# Reading the interface between a minibinder and a phage capsid protein

We begin with a 76-residue minibinder that lays a helix and a strand against its target, the major capsid protein of a phage from Bacilli.

Target sequence: MANAINFAEKYQTELDQVIKQATLTNDLETPNVNWMGARTFHVPSLAVSGYKQHSRNGGYNRGSVDVTHEPYTLQFDRDVEFFVDKMDVDESNQSASAANVTRVFLNENAGPEIDAYRFSKLAAKAQEVGQATPENVTDGTPQDVVDRLRADIKKVRKYGTANLKVYVSTDVMDAVEAYKENKGTFSLQNENTIIETRVTTLNGARLIEVFDVDRFQTAFNFTDGFVPATDAQQLNWIIVYRGAVVAKAKLNSVYLFQPGQHTEGDGYLYQNRLYHDLFVMKNQAKGLVVSNKAPASGA

Starting design: SRSRSRLSSSDLRSSSDYLLRRLFRVFLRVLPSARRRSSLNYFSISFRYRNEDGSVRYFRFRWYRGRGIFAEAYSN

The two are predicted to dock like this:
Amino acid sequence: MANAINFAEKYQTELDQVIKQATLTNDLETPNVNWMGARTFHVPSLAVSGYKQHSRNGGYNRGSVDVTHEPYTLQFDRDVEFFVDKMDVDESNQSASAANVTRVFLNENAGPEIDAYRFSKLAAKAQEVGQATPENVTDGTPQDVVDRLRADIKKVRKYGTANLKVYVSTDVMDAVEAYKENKGTFSLQNENTIIETRVTTLNGARLIEVFDVDRFQTAFNFTDGFVPATDAQQLNWIIVYRGAVVAKAKLNSVYLFQPGQHTEGDGYLYQNRLYHDLFVMKNQAKGLVVSNKAPASGA
Amino acid sequence: SRSRSRLSSSDLRSSSDYLLRRLFRVFLRVLPSARRRSSLNYFSISFRYRNEDGSVRYFRFRWYRGRGIFAEAYSN
Repeated sequence: MANAINFAEKYQTELDQVIKQATLTNDLETPNVNWMGARTFHVPSLAVSGYKQHSRNGGYNRGSVDVTHEPYTLQFDRDVEFFVDKMDVDESNQSASAANVTRVFLNENAGPEIDAYRFSKLAAKAQEVGQATPENVTDGTPQDVVDRLRADIKKVRKYGTANLKVYVSTDVMDAVEAYKENKGTFSLQNENTIIETRVTTLNGARLIEVFDVDRFQTAFNFTDGFVPATDAQQLNWIIVYRGAVVAKAKLNSVYLFQPGQHTEGDGYLYQNRLYHDLFVMKNQAKGLVVSNKAPASGA
Repeated sequence: SRSRSRLSSSDLRSSSDYLLRRLFRVFLRVLPSARRRSSLNYFSISFRYRNEDGSVRYFRFRWYRGRGIFAEAYSN
């Protein structure tokens, strides 16, 4: 019983950082949440505006309001186990090998899956409120792309351009670069993360390239990893007012089991549970604007 | 019902199964580090992946020094 390696205690901070860096939508994450369990939390900054106790002793009391702290429960639940063979019998070497496999898995699978879920959920919500435009905008000139992107940013300008996150496809970023080179205003900034993506600004809004088209689709099927849905369309951009969303990912219950503590064979069994979700505030869905490629026409 | 198949490396790279390809890529990314240890003649990773609908998929990727890479995929 005492021989189980608590992988979470040894590597948790590092692994949290890996998934954060592997996720392009990390900057939508809601900071400083109060966890109530494995996947349920409160957001303190939404908690309170004015509170007074009603008086039972007579007199009319103004301003007394019961405060409801609505919890958020992460609904997406990914459970992955892997087993690393015991041929390298040094326990520290096995633990390091399991940590390395976990880092690579988070970077190549978990991070991209979180982005795919978040982008497709945002796209679906924008469509529900009439803020998604099917268009093949990159068939046009760089000026055409920038004009359309500026028009979509204008739709949400009232939220403040500094509060907007703009995710763009590679083709759109290429057009923005070409446009800015013609104007002599281009500057490229690299985000120094595991994901080396392009970042720039347009009309005060920060544009973040989504270089991996496999995660930048309007819809996914998550019943077998994550796969673009049959009717999915490539996204051109997603514009998000960051106050419109609550998003969180939590790598939970990371354990390493020694030989004899599991039935998978004579090696080390690693178990992890990833919870994540994104919530669009009901009164803020107009803070989402999406452009996606148009479906192919029949003739 | 359950099905099991054994796949070659070229079959894995060209497979229409996205999850298989993504997990094989994890194995390939880790493998160079494992192979640099001169005492290591065998390296294996098995994955148990639970989908959102509760279904479970299993993958096993194995490397033997001097023999190459072998993979199996199956579901319950």

The binder's second strand pairs, backbone to backbone, with the target strand running from Asp79 to Asp85. Its second helix rests against the target's Val101, Val104, Phe105 and Glu108, and residues around the loop after the strand meet the target's Thr223 and Asp224. Throughout, residues numbered 60 or below are the binder's, and those from 76 up are the target's.

Every structure and binding effect here is computed, not measured. Each design is made from the best so far, the incumbent, and compared with it.

## 1. R25I/R48L

We first replace two of the binder's salt-bridging arginines: Arg25, on the helix, pairs with the target's Glu108, and Arg48, on the strand, with Glu81. The design performs on a par with the start in silico, so the start stays.

Both bridges go, but Ile25 leans on Glu108 and Leu48 keeps the backbone hydrogen bond to Glu81. These charge pairs appear dispensable, perhaps because water competes for them.

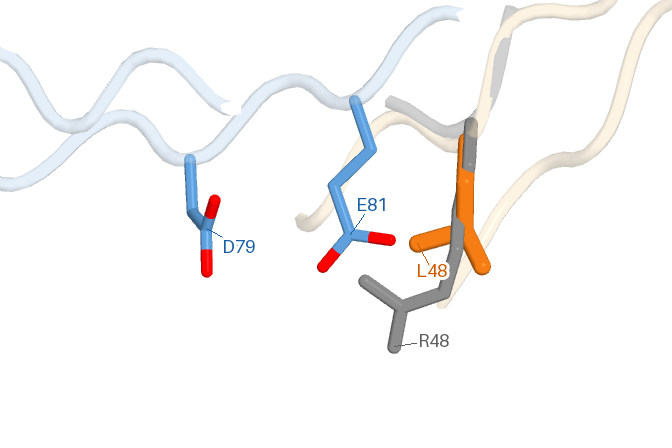
R48L beside the target's Asp79 and Glu81, with the old side chain in gray, the new one in orange and target residues in blue. These views use one predicted model apiece and draw its polar contacts as dashes; the discussion ignores those that don't recur across predictions.

## 2. R13L/Y18L

Arg13, in the first helix, has no regular partner on the target, while Tyr18, in the second, lies against Val227 and Pro228. Predicted binding is essentially unchanged, and we keep the incumbent.

Leu13 stays out of the interface, and Leu18 reaches only Val227. The ring's contact with Pro228 seems to add little.

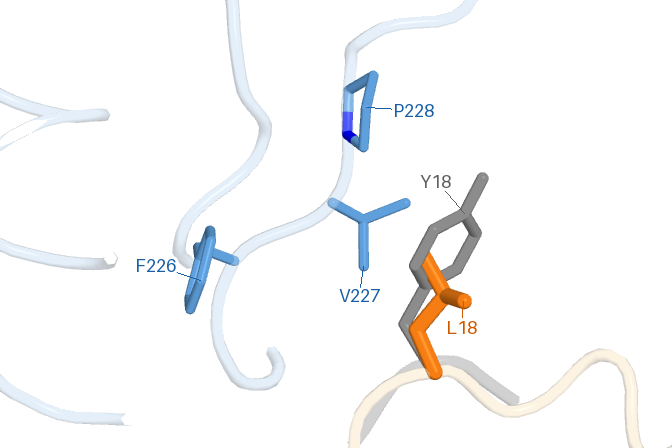
Y18L with the target's Phe226, Val227 and Pro228.

## 3. L23E/D53N

On the helix, Leu23 touches the target's Phe105, and in the loop, Asp53 touches Thr223. This pair of substitutions is expected to hurt, and is dropped.

Glu23 still meets Phe105, while Asn53 only grazes Thr223, and the binder's Tyr49 loses touch with Phe105. Placing a carboxylate against an aromatic ring probably costs it some hydration, although the loop substitution could share the blame.

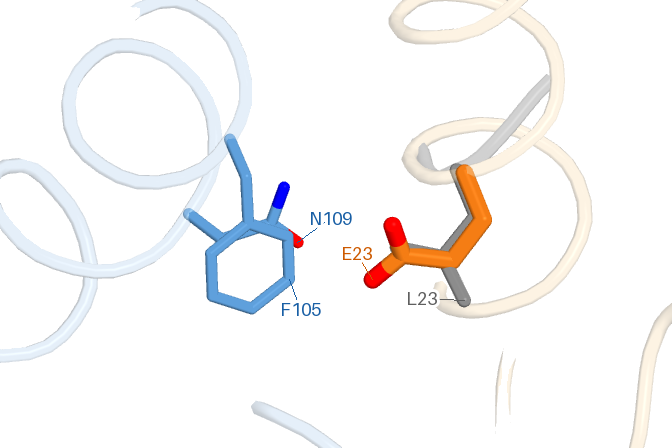
L23E with the target's Phe105 and Asn109.

## 4. L19Y/I45W

Next come two large aromatics, replacing helix residue Leu19, which touches the target's Asp224, and strand residue Ile45, which touches Val101. The design underperforms by a wide margin in silico and is discarded.

The prediction finds no reliable binding arrangement, so we have no new contacts to read. Crowding is plausible at either site.

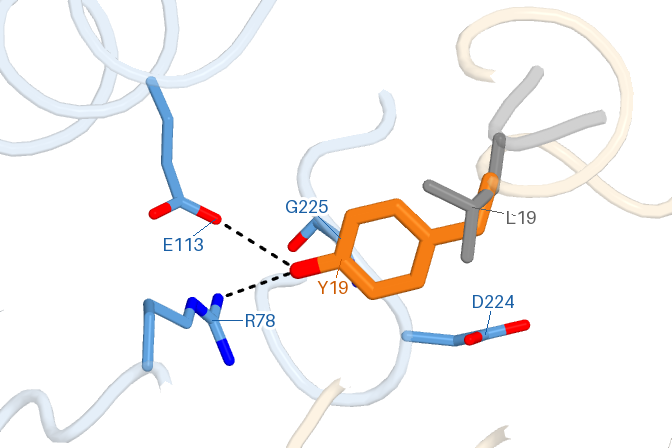
L19Y with the target's Arg78, Glu113, Asp224 and Gly225.

## 5. I45W/Y49W

Again Ile45, beside Val101, becomes tryptophan, now along with Tyr49. That strand tyrosine hydrogen-bonds to the target's Arg78 and Glu113 and nestles among Arg78, Val80, Phe105 and Gly225. We get what is expected to be a much weaker binder, and the incumbent stands.

Trp45 adds contact with Val84, and Trp49 keeps the tyrosine's neighbours but loses its hydrogen bonds. The larger rings may strain the fit between the paired strands, though we cannot separate their effects.

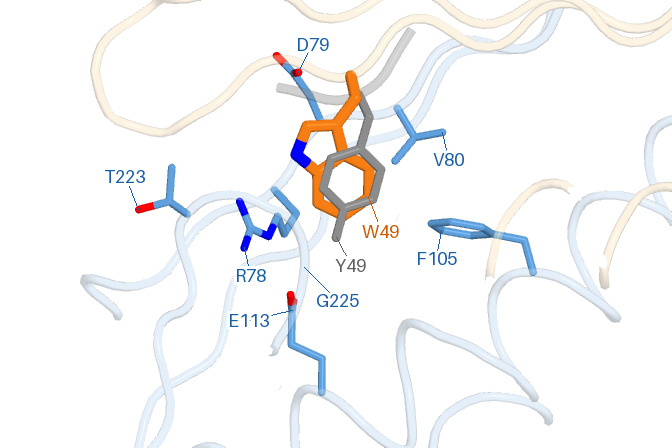
Y49W among the target's Arg78, Val80, Phe105, Glu113 and Gly225.

## 6. Y49S/R57N

Now Tyr49, with those same partners, shrinks to serine, and Arg57 on the third strand, salt-bridged to the target's Asp224, becomes asparagine. The change is expected to hurt badly, so it goes no further.

Ser49 merely brushes Asp79 and Val80, and Asn57 offers Asp224 a hydrogen bond in place of the bridge. Emptying the space the ring filled is a likely cost, and the lost charge pair may add to it.

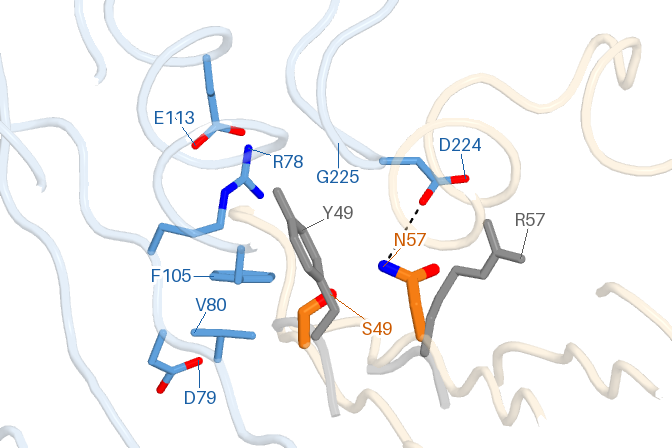
Y49S/R57N with the target's Arg78, Asp79, Val80 and Asp224.

## 7. F47L/D53E

Phe47 sits on the strand against the target's Phe82, and Asp53 in the loop against Thr223. In silico, the design is level with the incumbent, which remains.

Leu47 and Glu53 keep those partners. Each preserves the character of the old residue, hydrophobic or acidic, and that is apparently enough.

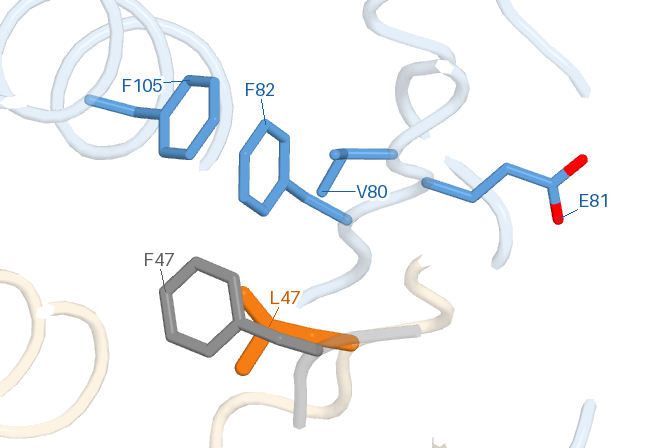
F47L with the target's Val80, Glu81, Phe82 and Phe105.

## 8. R25K/S44L

We return to Arg25, paired with Glu108, and also change Ser44, whose backbone hydrogen-bonds to the target's Asp85. The pair is expected neither to help nor to hurt, and is not kept.

Lys25 preserves the salt bridge. Leu44 rests against Asp85 without the backbone bond, so new side-chain contact may offset a little lost strand pairing.

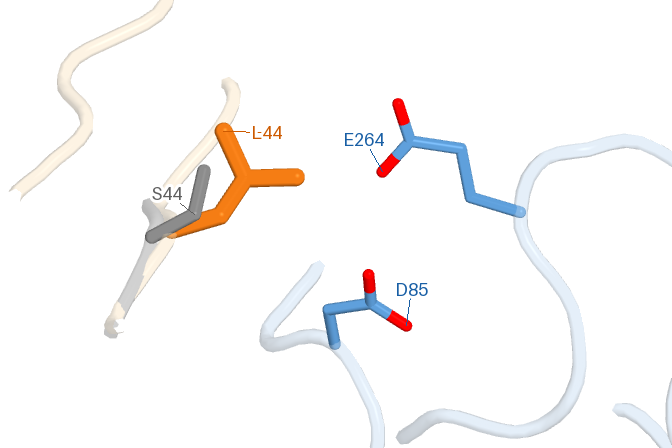
S44L with the target's Asp85 and Glu264.

## 9. L19Y/L40F

Leu19, next to Asp224, becomes tyrosine once more, joined by a substitution at Leu40, a loop residue touching the target's Asp88. The incumbent far outperforms this design in silico and stays.

Tyr19 reaches Asp224 and Gly225, and Phe40 shifts to Met87. The binder's Arg22 loses its hydrogen bond to the Phe226 backbone, and Tyr49 loses Gly225. Both designs containing L19Y fare badly, suggesting that the ring intrudes on this target loop, though it is never tested alone.

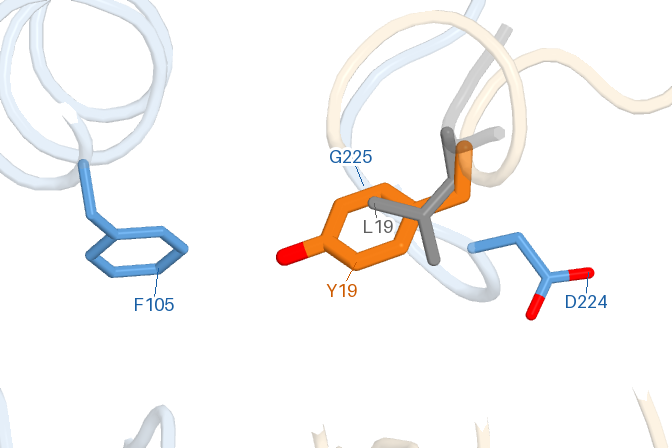
L19Y with the target's Phe105, Asp224 and Gly225.

## 10. A34L/E52L

Two leucines go in: one for helix residue Ala34, which has no consistent target contact, and one for loop residue Glu52, which touches the target's Phe76. This design outperforms the start in silico and becomes the incumbent.

Leu34 reaches Met87 and Ser97. Leu52 settles among Phe76, Arg78, Phe222 and Thr223, and forms a backbone hydrogen bond with Thr223. A nonpolar side chain probably suits this aromatic patch better than a carboxylate does, but either leucine could contribute to the gain.

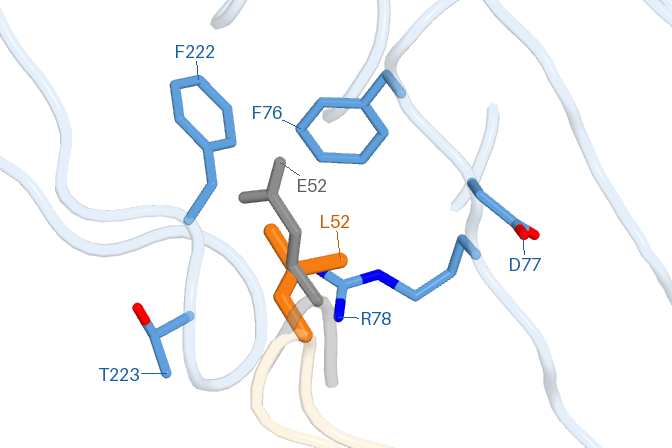
E52L with the target's Phe76, Arg78, Phe222 and Thr223.

## 11. Y49F/L52V

In the new incumbent, Tyr49 hydrogen-bonds to Arg78 and also touches Val80 and Gly225, while Leu52 sits by Phe76, Arg78, Phe222 and Thr223. Trimming both leaves predicted binding about where it was, and the incumbent holds.

Phe49 keeps the ring contacts without the hydrogen bond. Val52 lets go of Phe76 and Arg78 but retains Phe222 and the backbone bond to Thr223. Considering the tryptophan and serine designs too, ring size seems more important at position 49 than the hydroxyl.

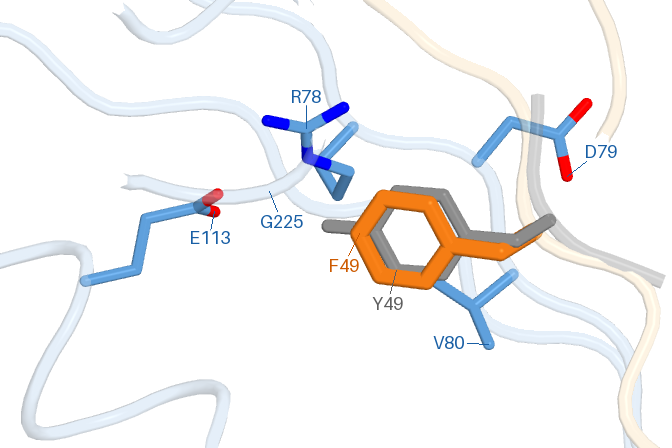
Y49F with the target's Arg78, Val80 and Gly225.

## 12. L23F/V30T

Back on the helix, Leu23 touches the target's Phe105, and Val30 touches Val101 and Val104. The result is expected to be a weaker binder, and we set it aside.

Phe23 still meets Phe105, but Thr30 keeps only Val101. Threonine has valine's shape with a hydroxyl replacing a methyl, which may suit this nonpolar surface poorly. The bulk of Phe23 could also matter.

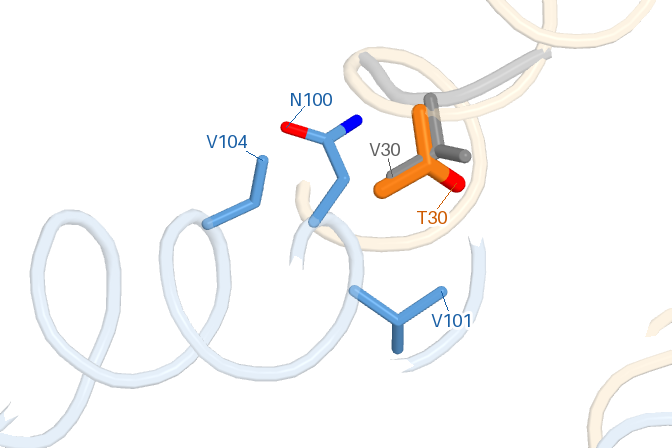
V30T with the target's Asn100, Val101 and Val104.

## 13. L34Q/I45F

Leu34 lies against the target's Met87 and Ser97, and Ile45 now against both Phe82 and Val101. With these substitutions the design underperforms in silico, so neither is retained.

Gln34 hydrogen-bonds to Ser97 but abandons Met87, and Phe45 trades Phe82 for Val84. The polar bond may not repay the lost hydrophobic contact. Every design with an aromatic at 45 also falls behind, hinting at limited room, although each carries a second substitution.

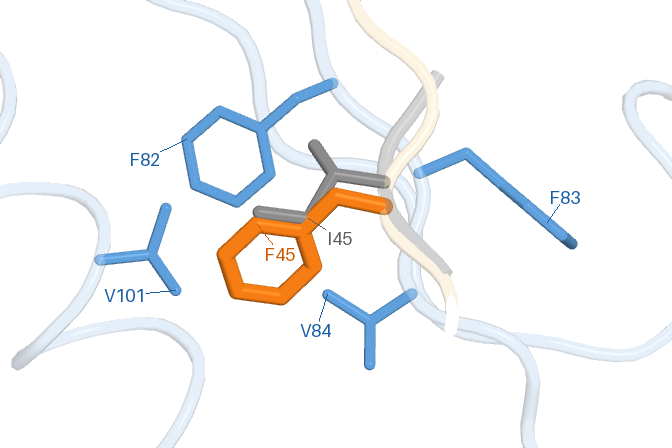
I45F with the target's Phe82, Val84 and Val101.

## 14. V26L/F47A

Here we enlarge helix residue Val26, which touches Val104 and Phe105, and shrink strand residue Phe47, which touches Phe82 and Phe105. The two designs tie in silico, leaving the incumbent in place.

Leu26 extends to the target's Phe82, while Ala47 keeps only Phe82. The longer helix residue may fill some of the space the ring vacates.

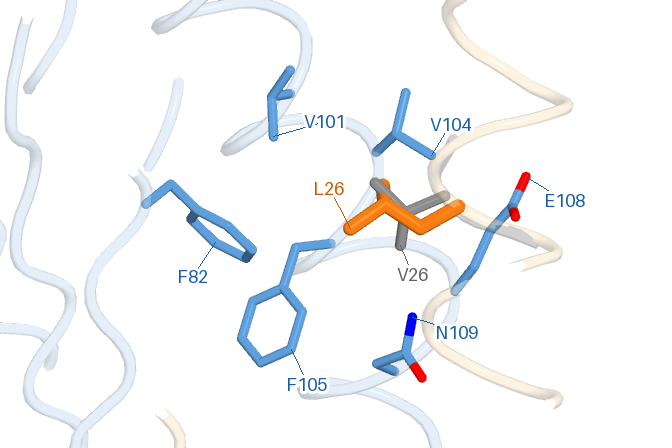
V26L with the target's Phe82, Val104 and Phe105.

## 15. R48Y/R57E

Arg48 lies along the target's Glu81 and shares a backbone bond with it, and Arg57 is salt-bridged to Asp224. Replacing them is expected to hurt, and both arginines stay.

Tyr48 keeps the Glu81 contacts and adds Leu269, whereas Glu57 puts negative charge beside Asp224. Since position 48 tolerated leucine, the lost bridge and new repulsion at 57 are the likelier cause.

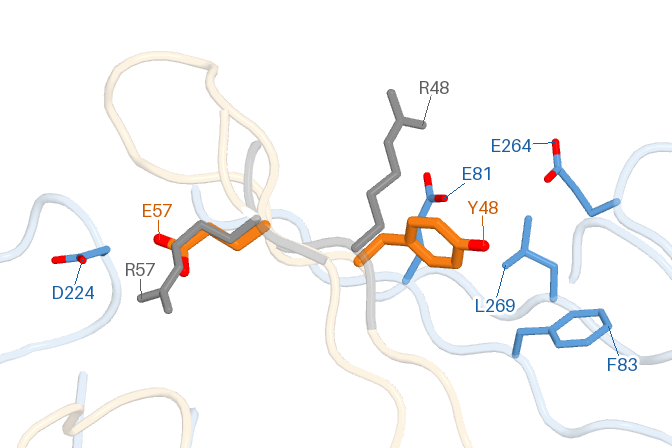
R48Y/R57E with the target's Glu81, Asp224 and Leu269.

## 16. R29I/S46A

Helix residue Arg29 touches the target's Val104 and forms a salt bridge with Glu108, and strand residue Ser46 pairs with Phe83 through its backbone. This design is expected to be a stronger binder, and it takes over as incumbent.

Ile29 lies against both Val104 and Glu108, and Ala46 keeps the backbone bond. Isoleucine may extend the helix's hydrophobic face while Arg25 still pairs with Glu108, though the alanine's share of the gain is unknown.

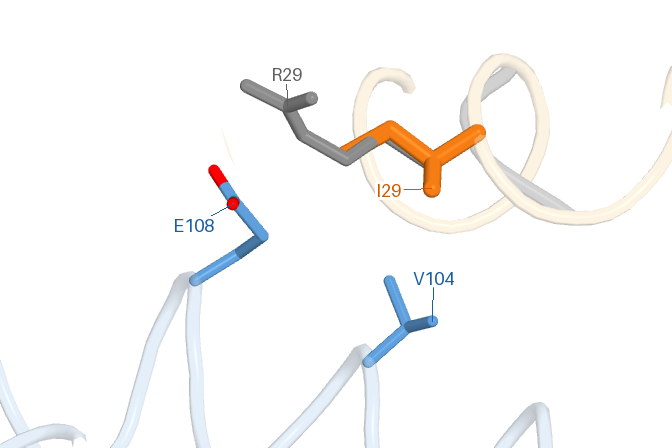
R29I with the target's Val104 and Glu108.

## 17. V26L/R37S

Val26, against Val104 and Phe105, again becomes leucine, this time with serine replacing Arg37, a helix residue that just skims the target's Ser97. In silico the design underperforms, so the incumbent is unchanged.

Leu26 has the same partners as valine, and Ser37 has no regular ones. These contacts do not explain the loss. Perhaps leucine fits less easily with Phe47 present, or serine weakens the helix.

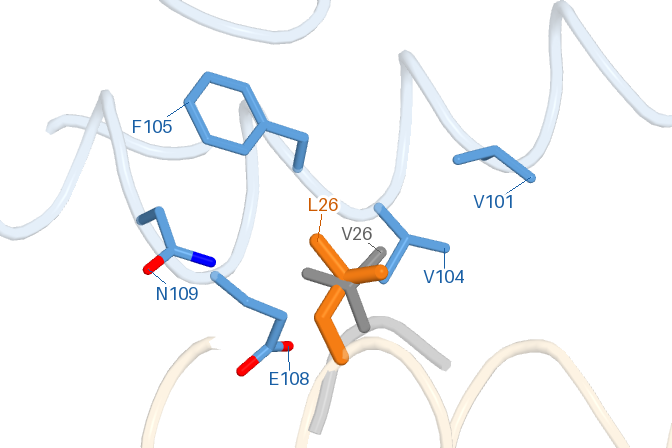
V26L with the target's Val101, Val104, Phe105 and Glu108.

## The resulting design

The best overall is design 16, which carries R29I/A34L/S46A/E52L. It outperforms the start in silico, and its interface is predicted with confidence.

Final design: SRSRSRLSSSDLRSSSDYLLRRLFRVFLIVLPSLRRRSSLNYFSIAFRYRNLDGSVRYFRFRWYRGRGIFAEAYSN

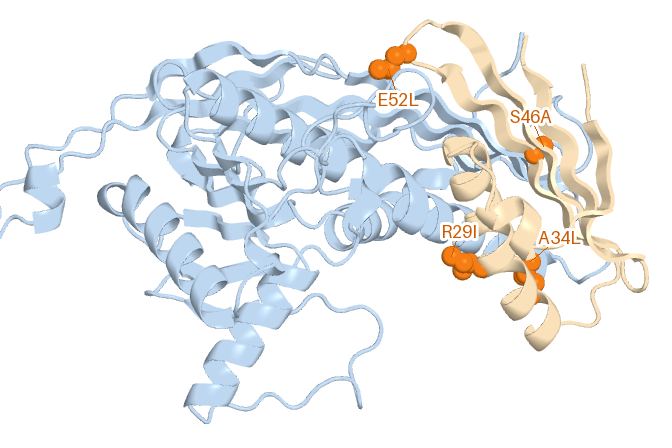
The whole final complex, with the target in pale blue, the binder in pale orange and side chains that differ from the start as orange spheres.

## What this target wants from a binder

The predictions favor a strand paired along the target's Asp79 to Asp85, through the backbones of binder positions 44, 46, 48 and 50. Along it, they favor isoleucine at 45 against Val101 and a tyrosine or phenylalanine at 49 among Arg78, Val80 and Gly225. Position 47 accepts smaller nonpolar residues in the combinations tried.

On the helix, they favor aliphatic side chains at 23, 26, 29 and 30, covering the target's Val101, Val104 and Phe105, with leucine at 34 reaching Met87. In the loop, leucine or valine at 52 suits the patch around Phe222. Arginine at 57, facing Asp224, looks worth keeping, while the salt bridges from 25 and 48 appear optional.

The predictions disfavor large aromatics at 19 and 45, tryptophan or serine at 49, polar or charged residues at 23, 30 and 34, and an added acid at 57. Because substitutions always come in pairs here, each of these preferences is an inference, best supported where several designs point the same way.